A proline in a loop near the C-terminus of cytidine deaminase marks one end of the site considered here, which runs across cysteine-containing loops to a patch of aromatic side chains. A 75-residue helical minibinder met this surface mainly through its second and third helices.

Target sequence: MDYKELAQKAIDAKSKAVATYSNFHVGSAILTKAGKIYQGANIENSSYGLTICAERTAVFTAVLDGEREFEAVAIASDLDGFCSPCGACRQVLLDLCGKDVDIVLVDSKSNLRTYKLQELIPHSFGEENLK

Starting binder: QSFRERLLILKAEFEYFLEYFRERGDNFYAYIAYEAIAEITFTLNNIDAFESKEYLRDFVNYMAAFADYMRAKMQ

Predicted starting complex, target first:
Amino acid sequence: MDYKELAQKAIDAKSKAVATYSNFHVGSAILTKAGKIYQGANIENSSYGLTICAERTAVFTAVLDGEREFEAVAIASDLDGFCSPCGACRQVLLDLCGKDVDIVLVDSKSNLRTYKLQELIPHSFGEENLK
Amino acid sequence: QSFRERLLILKAEFEYFLEYFRERGDNFYAYIAYEAIAEITFTLNNIDAFESKEYLRDFVNYMAAFADYMRAKMQ
């Protein structure tokens, strides 16, 4: 699978953002193991902390459409550099997609950085309990 | 210099943004600064437990770009 198309879908999804307060746009696209792509974008509201990140809108849309197995999630923002998912999104993606899902970070020049989700999460303090 | 030193500097910058926007009643940008501080603090507290130095570099560079964004909004 070529993640360039997925990254472009994430970039395109920025136009779907409801960035009323910040005018800061993040787009996301999630690729299912079945080959479907779902887009997401940040949706802001006046309760700020209830703002829904792009990656969460993408994965929730896919889940509501019946999808349960995921290959990759791409994330693009308005800024230079490779946009990392926030802590809440890392946890949601871990729960719904698993530690081995590919996270594709897209910079302003359309360069890609691909990580396994587990690389974006520190090692568990419970590792010694597994011995 | 080290990722830890760069993140400490960035954390201080977002702490300044938080106070700046809070004092002016700009509660959404204050909240954004607060969230950035939380992400930087989490990363600092766990910095030796991340297996990828490339990810840490990408994170630091992105937070620096975000600080530039926040600074532009202070006008």
């Amino acid at each position: 699978m070529d993640y360039k198309e997925l990254a472009q879908k994430a970039i395109d999804a920025k136009s779907k953002a409801v960035a009323t307060y910040s005018n800061f746009h993040v787009g996301s696209a999630i690729l299912t193991k079945a080959g479907k792509i779902y887009q997401g974008a940040n949706i802001e509201n006046s309760s700020y902390g209830l703002t829904i990140c792009a990656e969460r809108t993408a994965v929730f849309t896919a889940v509501l459409d019946g999808e349960r197995e995921f290959e990759a999630v791409a994330i693009a923002s308005d800024l230079d550099g490779f946009c990392s998912p926030c802590g809440a999104c890392r946890q949601v993606l871990l729960d719904l997609c698993g530690k081995d899902v590919d996270i594709v970070l897209v910079d302003s020049k359309s360069n890609l950085r691909t990580y396994k989700l587990q690389e974006l999460i520190p090692h568990s303090f419970g590792e010694e309990n597994l011995k | 210099q080290s990722f830890r030193e760069r993140l400490l500097i960035l954390k201080a910058e977002f702490e300044y943004f938080l106070e700046y926007f809070r004092e002016r009643g700009d509660n959404f940008y204050a909240y954004i600064a607060y969230e950035a501080i939380a992400e930087i603090t989490f990363t600092l507290n766990n910095i030796d437990a991340f297996e990828s130095k490339e990810y840490l570099r990408d994170f630091v560079n992105y937070m620096a770009a975000f600080a530039d964004y926040m600074r532009a909004k202070m006008q």

All structures and outcomes below were computed, with each model judged at its interface, and none was measured. Every replacement was made in the binder, and each variant was compared with the parent sequence, the best design up to that point.

## Glu39Asp

Glu39, in helix 2, lay against the target's Cys86, hydrogen-bonded to the Gly87 backbone and formed a salt bridge with Arg90. Shortening it to aspartate reduced predicted binding. Only the salt bridge survived, which suggests that the position needed glutamate's reach as well as its charge.

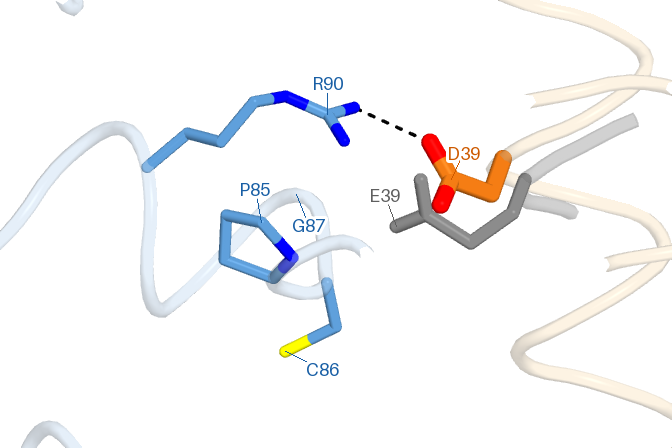
Glu39Asp beside target Cys86, Gly87 and Arg90, with the old side chain in gray, the new one in orange and target residues in blue. These views use one predicted model apiece and draw its polar contacts as dashes; the discussion ignores those that don't recur across predictions.

## Ile32Tyr + Phe42Met

In helix 2, Ile32 grazed the target's Ser22 and Phe42 rested on its Pro122. With both replaced, predicted binding was essentially unchanged. Tyr32 hydrogen-bonded to target Ser22 and Glu44, and Met42 reached Phe125 as well as Pro122, but the added contacts brought no net benefit.

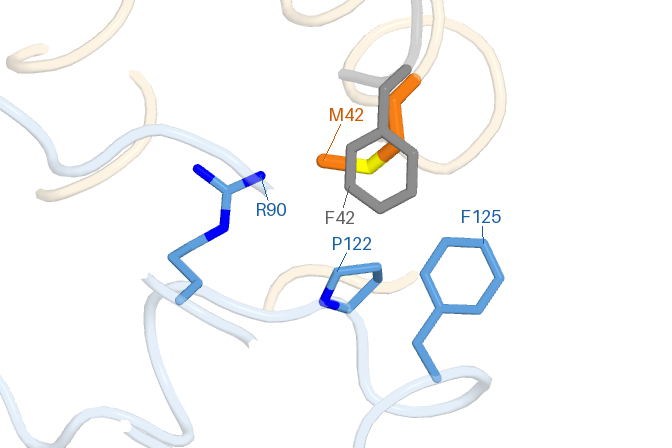
Phe42Met with target Arg90, Pro122 and Phe125.

## Ala49Val + Phe66Met

Ala49, at the end of helix 2, touched target Pro122 and made a backbone-to-backbone hydrogen bond with His123. Phe66, in helix 3, covered target Leu79. The variant was predicted to bind about as well as the parent. Both new hydrophobic side chains kept these contacts, although the binder's Tyr62 lost its hydrogen bond to target Ser77.

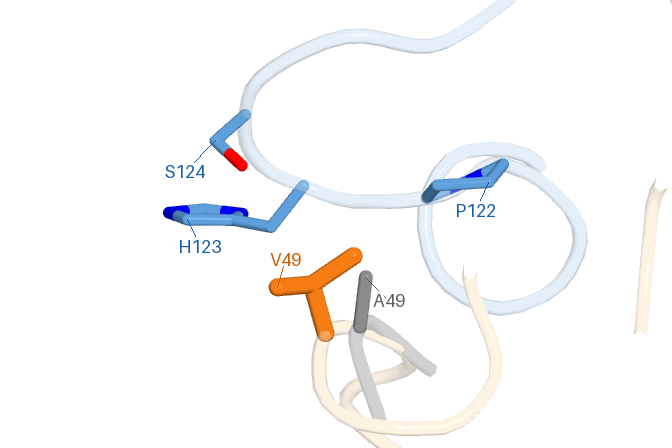
Ala49Val with target Pro122, His123 and Ser124.

## Tyr55Phe

Tyr55, in helix 3, sat among target Ser84, Tyr115 and Leu120 and hydrogen-bonded to Ser84. Removing its hydroxyl left predicted affinity much the same. Phe55 kept those neighbors and also touched Arg90, whose salt bridge with binder Glu39 disappeared. The ring apparently mattered more than the hydroxyl.

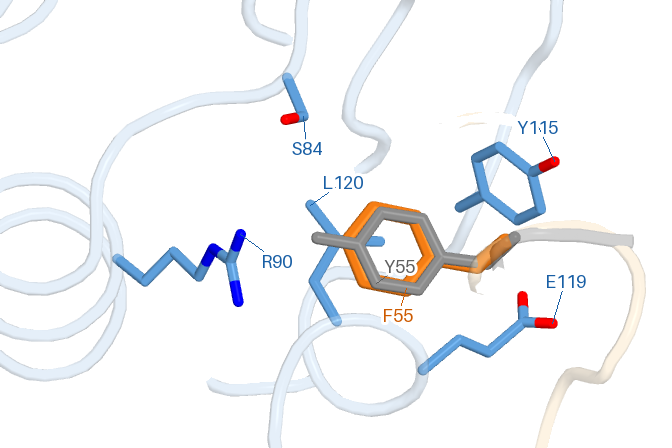
Tyr55Phe among target Ser84, Arg90, Tyr115 and Leu120.

## Tyr31Leu + Phe50Leu

Tyr31, in helix 2, contacted target Tyr48 and Gly49, while Phe50, in the following loop, spanned target Leu120, Ile121 and Pro122. Predicted affinity decreased when both became leucine. Leu31 no longer reached Gly49, and Leu50 missed Leu120. The smaller side chains may have covered too little surface, though their effects could not be separated.

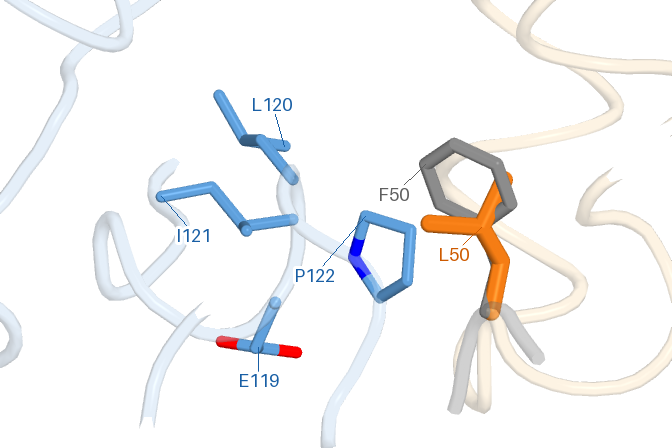
Phe50Leu with target Leu120, Ile121 and Pro122.

## Asp58Tyr + Tyr62Met

In helix 3, Asp58 touched target Phe82, formed a salt bridge with Arg113 and hydrogen-bonded to Tyr115. Tyr62 hydrogen-bonded to target Ser77 and lay along Leu79, Gly81, Phe82 and Cys83. Predicted binding was greatly reduced, and the variant could not be placed reliably on the target. Losing the charge pair, the well-fitted ring or both may have been responsible.

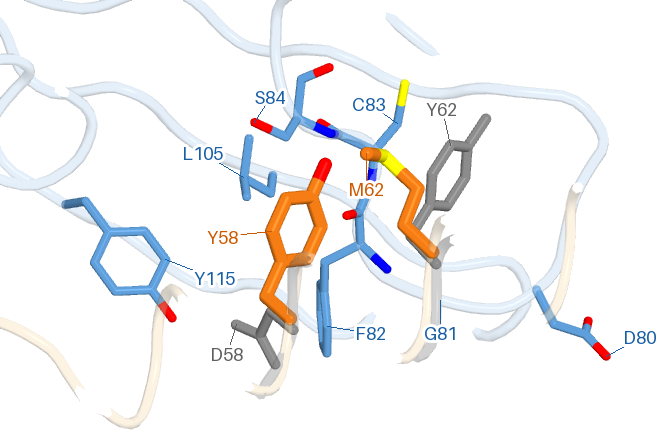
Tyr62Met and Asp58Tyr, laid onto the earlier design's pose, near target Gly81, Phe82, Cys83 and Tyr115.

## Tyr31Phe + Phe42Tyr

This variant removed a hydroxyl from Tyr31, beside target Tyr48 and Gly49, and added one to Phe42, beside target Pro122. Predicted binding was effectively unchanged. Both rings kept their partners, so the hydroxyls seemed to matter little, and the loss of binder Ala49's backbone bond to target His123 carried no evident cost.

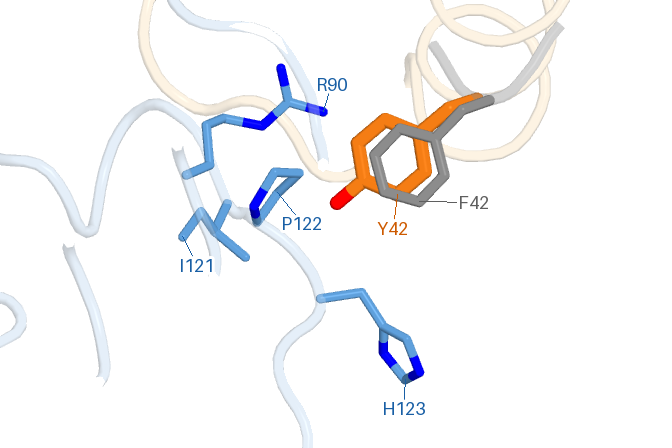
Phe42Tyr with target Arg90, Ile121 and Pro122.

## Phe28Leu + Ala49Gln

Phe28, early in helix 2, contacted target Tyr21, Ser22, Glu44 and Tyr48, and Ala49 adjoined target Pro122 and His123. Predicted affinity stayed level. Leu28 gave up only Glu44, while Gln49 added hydrogen bonds to target Ser124. The changes may have offset each other, or each may have mattered little.

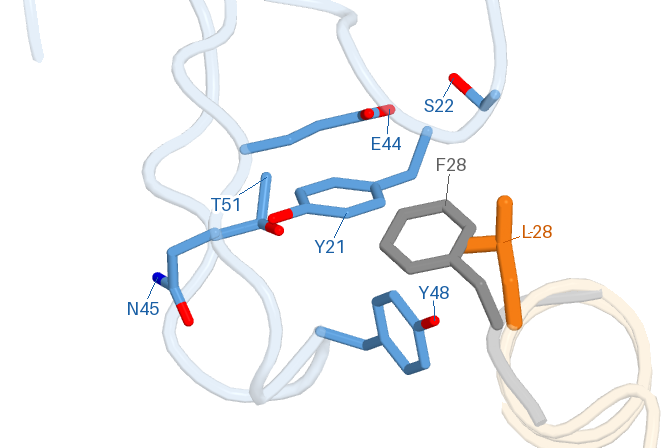
Phe28Leu with target Tyr21, Ser22, Glu44 and Tyr48.

## Phe28Tyr + Tyr62Arg

Here Phe28, between target Tyr21 and Tyr48, gained a hydroxyl, and Tyr62, lying along the target loop from Leu79 to Cys83, became arginine. The variant was predicted to bind far worse, and its position on the target was uncertain. Both variants lacking Tyr62 thus behaved alike, suggesting that its ring anchored helix 3, although each carried a second replacement.

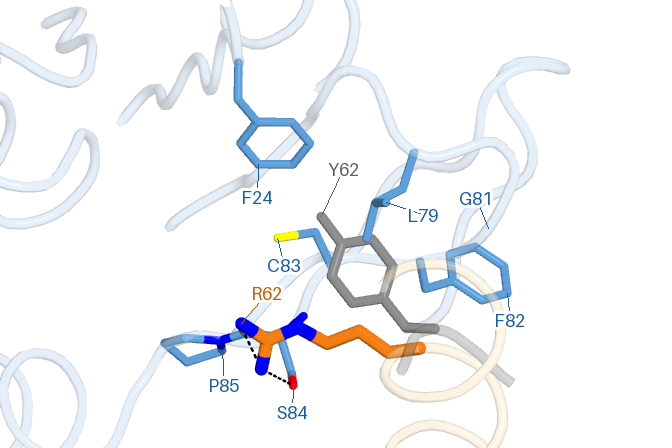
Tyr62Arg with target Leu79, Gly81, Phe82 and Cys83.

## Asn46Gln

Asn46, in helix 2, touched only target Pro122. Lengthening it by one methylene improved predicted binding. Gln46 kept that contact, reached target Phe125 and hydrogen-bonded to Ser124, probably because its amide could now extend to the loop's polar groups. This variant became the parent sequence.

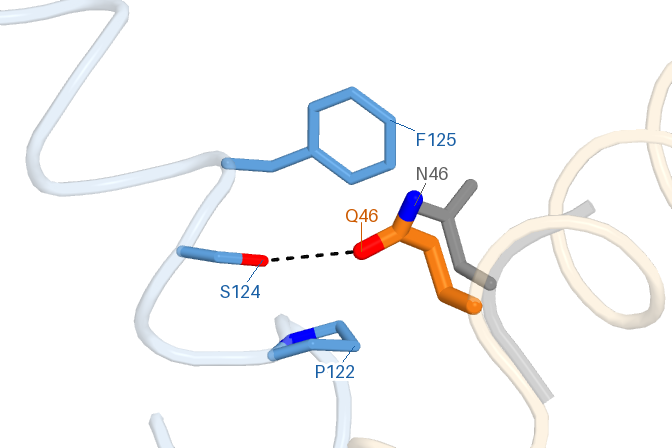
Asn46Gln with target Pro122, Ser124 and Phe125.

## Phe28Ile + Phe50Tyr

In the new parent, Phe28 contacted target Tyr21, Ser22, Ser46 and Tyr48, and Phe50 lay on target Leu120 and Pro122. Predicted affinity increased with the two replacements, and both were carried forward. Ile28 retained Tyr21 and Tyr48, while its binder neighbor Tyr29 gained a hydrogen bond to the target's Ser22 backbone. Tyr50 kept its packing and added a bond to the Leu120 backbone. Either end of the interface could have supplied the gain.

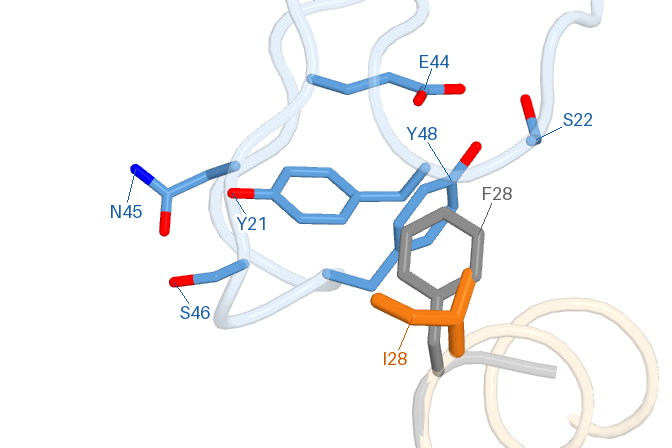
Phe28Ile with target Tyr21, Ser22, Ser46 and Tyr48.

## Ala65Glu

Ala65, in helix 3, made only marginal contact with target Leu79 and Asp80. Glutamate here sharply reduced predicted binding. It lay against both residues and hydrogen-bonded to the Asp80 and Gly81 backbones, but brought its negative charge close to Asp80. Elsewhere, binder Phe42 slipped off target Arg90 and Ile121. Repulsion and this shift may both have contributed in this parent.

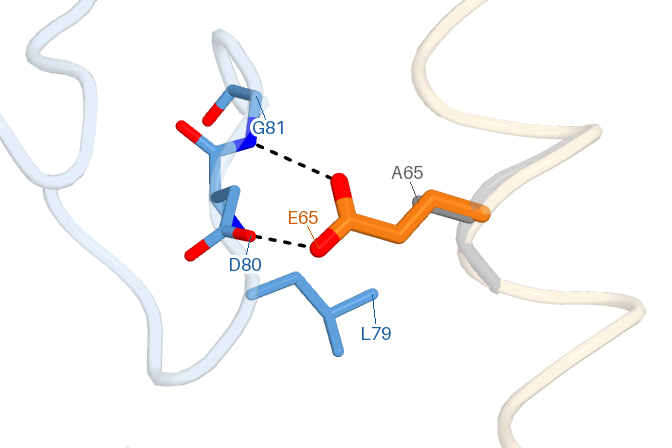
Ala65Glu with target Leu79, Asp80 and Gly81.

## Phe59Leu + Tyr69Phe

In helix 3, Phe59 brushed target Ser84, while Tyr69 rested on target Phe24 and Leu79 and hydrogen-bonded to the Ser22 backbone. The variant was predicted to bind worse. Phe69 kept the packing but could not make the bond, a plausible cause of the loss. Leu59 remained peripheral, though it may have altered the binder's own packing.

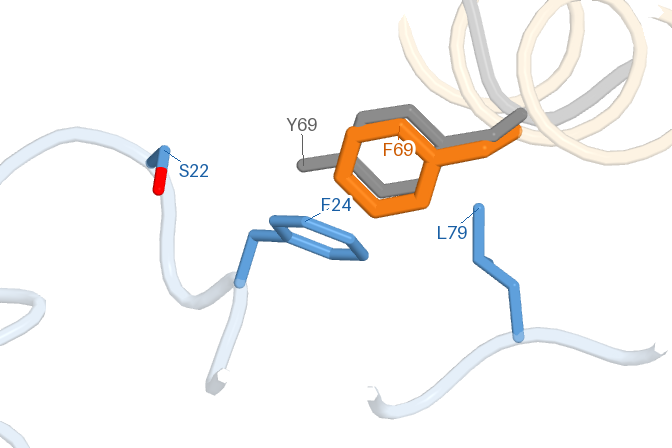
Tyr69Phe with target Ser22, Phe24 and Leu79.

## Ala49Arg

Ala49 now fitted against target Pro122 and His123. With arginine in its place, predicted affinity decreased steeply. Arg49 touched only Pro122, and binder Gln46 lost a hydrogen bond it had made to the His123 backbone. Since valine and glutamine had been tolerated in earlier pairs, arginine's charge or greater length probably suited this loop poorly.

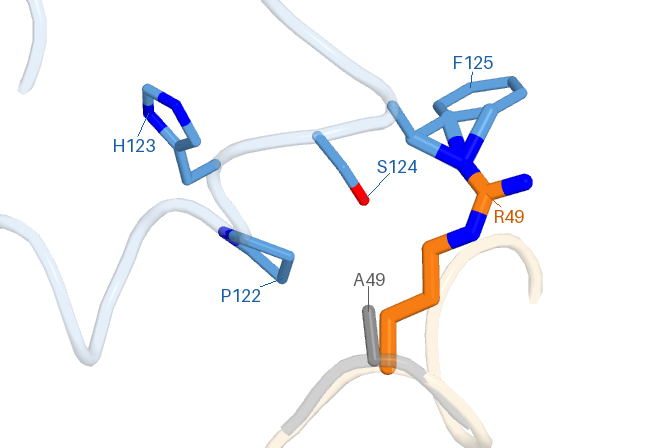
Ala49Arg with target Pro122, His123 and Ser124.

## Glu54Gln

Glu54, near the start of helix 3, formed a salt bridge with target Arg113. Neutralizing it made no appreciable difference to predicted binding. Gln54 hydrogen-bonded to target Arg113 and Tyr115, which presumably compensated for the lost charge pair.

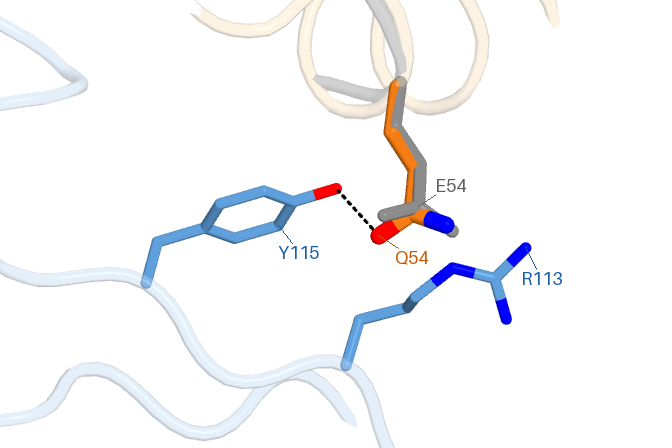
Glu54Gln with target Arg113 and Tyr115.

## Tyr31Glu + Tyr55Phe

Tyr31 still covered target Tyr48 and Gly49, and Tyr55 still hydrogen-bonded to target Ser84. Replacing both reduced predicted binding. Glu31 touched Tyr48 and bonded to the Tyr48 and Gly49 backbones, while Phe55 again traded the Ser84 bond for contact with Arg90. Tyr55Phe alone had been neutral, but in a different parent, so the loss could not be assigned to Glu31.

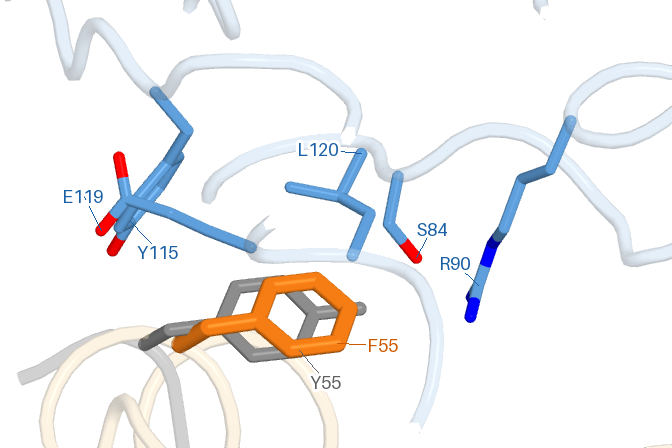
Tyr55Phe among target Ser84, Arg90, Tyr115 and Leu120.

## Tyr31Glu + Ala65Glu

Glutamates replaced both Tyr31, beside target Tyr48 and Gly49, and Ala65, at the fringe of target Leu79 and Asp80. Predicted binding was improved, and the variant became the parent sequence. Glu31 touched only Tyr48, and Glu65 made the same contacts as before, including the close approach to Asp80. Binder Ile28 gained target Ser46, and binder Phe66 gained target Phe24.

Each replacement had previously appeared in a variant with lower predicted affinity, and the contacts did not explain the reversal. Charge repulsion at position 65 was evidently not decisive by itself.

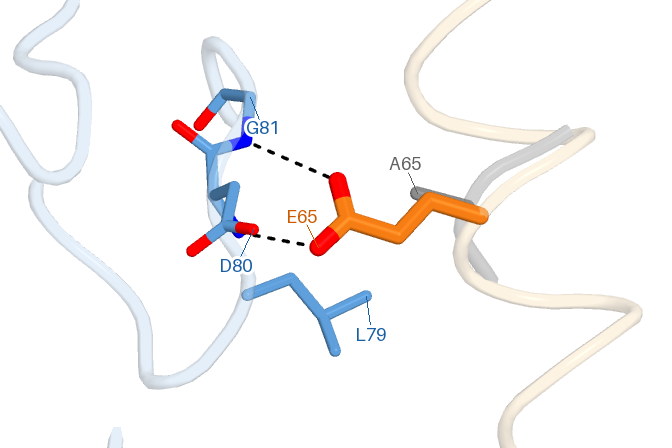
Ala65Glu with target Leu79, Asp80 and Gly81.

## Gln46His

In this parent, Gln46 touched target Pro122 and hydrogen-bonded to the Leu120 backbone. Histidine lowered predicted affinity. It kept the proline contact but lost the bond, and binder Phe42 moved from target Arg90 and Ile121 to Pro122. Like asparagine, the imidazole probably lacked glutamine's flexible reach.

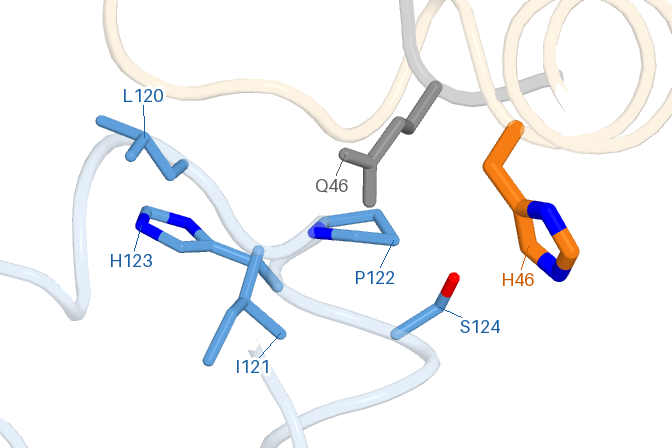
Gln46His with target Leu120, Ile121 and Pro122.

## What the predictions favored

The best design carried Phe28Ile + Tyr31Glu + Asn46Gln + Phe50Tyr + Ala65Glu. Its interface was modelled with confidence, and it was predicted to bind far better than the starting design.

Final binder: QSFRERLLILKAEFEYFLEYFRERGDNIYAEIAYEAIAEITFTLNQIDAYESKEYLRDFVNYMAEFADYMRAKMQ

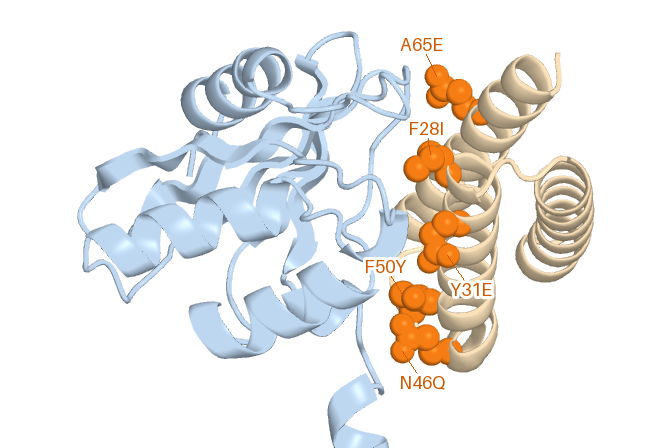
The final complex, with the target in pale blue, the binder in pale orange and side chains that differ from the start as orange spheres.

The clearest preferences, each tested by a single replacement, were for polar side chains with enough reach: binder Glu39 at target Cys86, Gly87 and Arg90, and binder Gln46 at the Pro122 loop. Paired replacements pointed to aromatic residues, with binder Tyr50 over target Leu120 and Pro122, Tyr62 along the Leu79 to Cys83 loop, and Tyr69 bonding to the Ser22 backbone. They also supported keeping binder Asp58 opposite target Arg113.

Binder position 28 accepted an aliphatic side chain between target Tyr21 and Tyr48. Positions 42 and 66 tolerated other hydrophobic residues, position 55 either tyrosine or phenylalanine, and position 54 a neutral amide. The predictions disfavored aspartate at 39, histidine at 46, arginine at 49 and both variants that removed Tyr62. Glutamates at 31 and 65 were favored only together.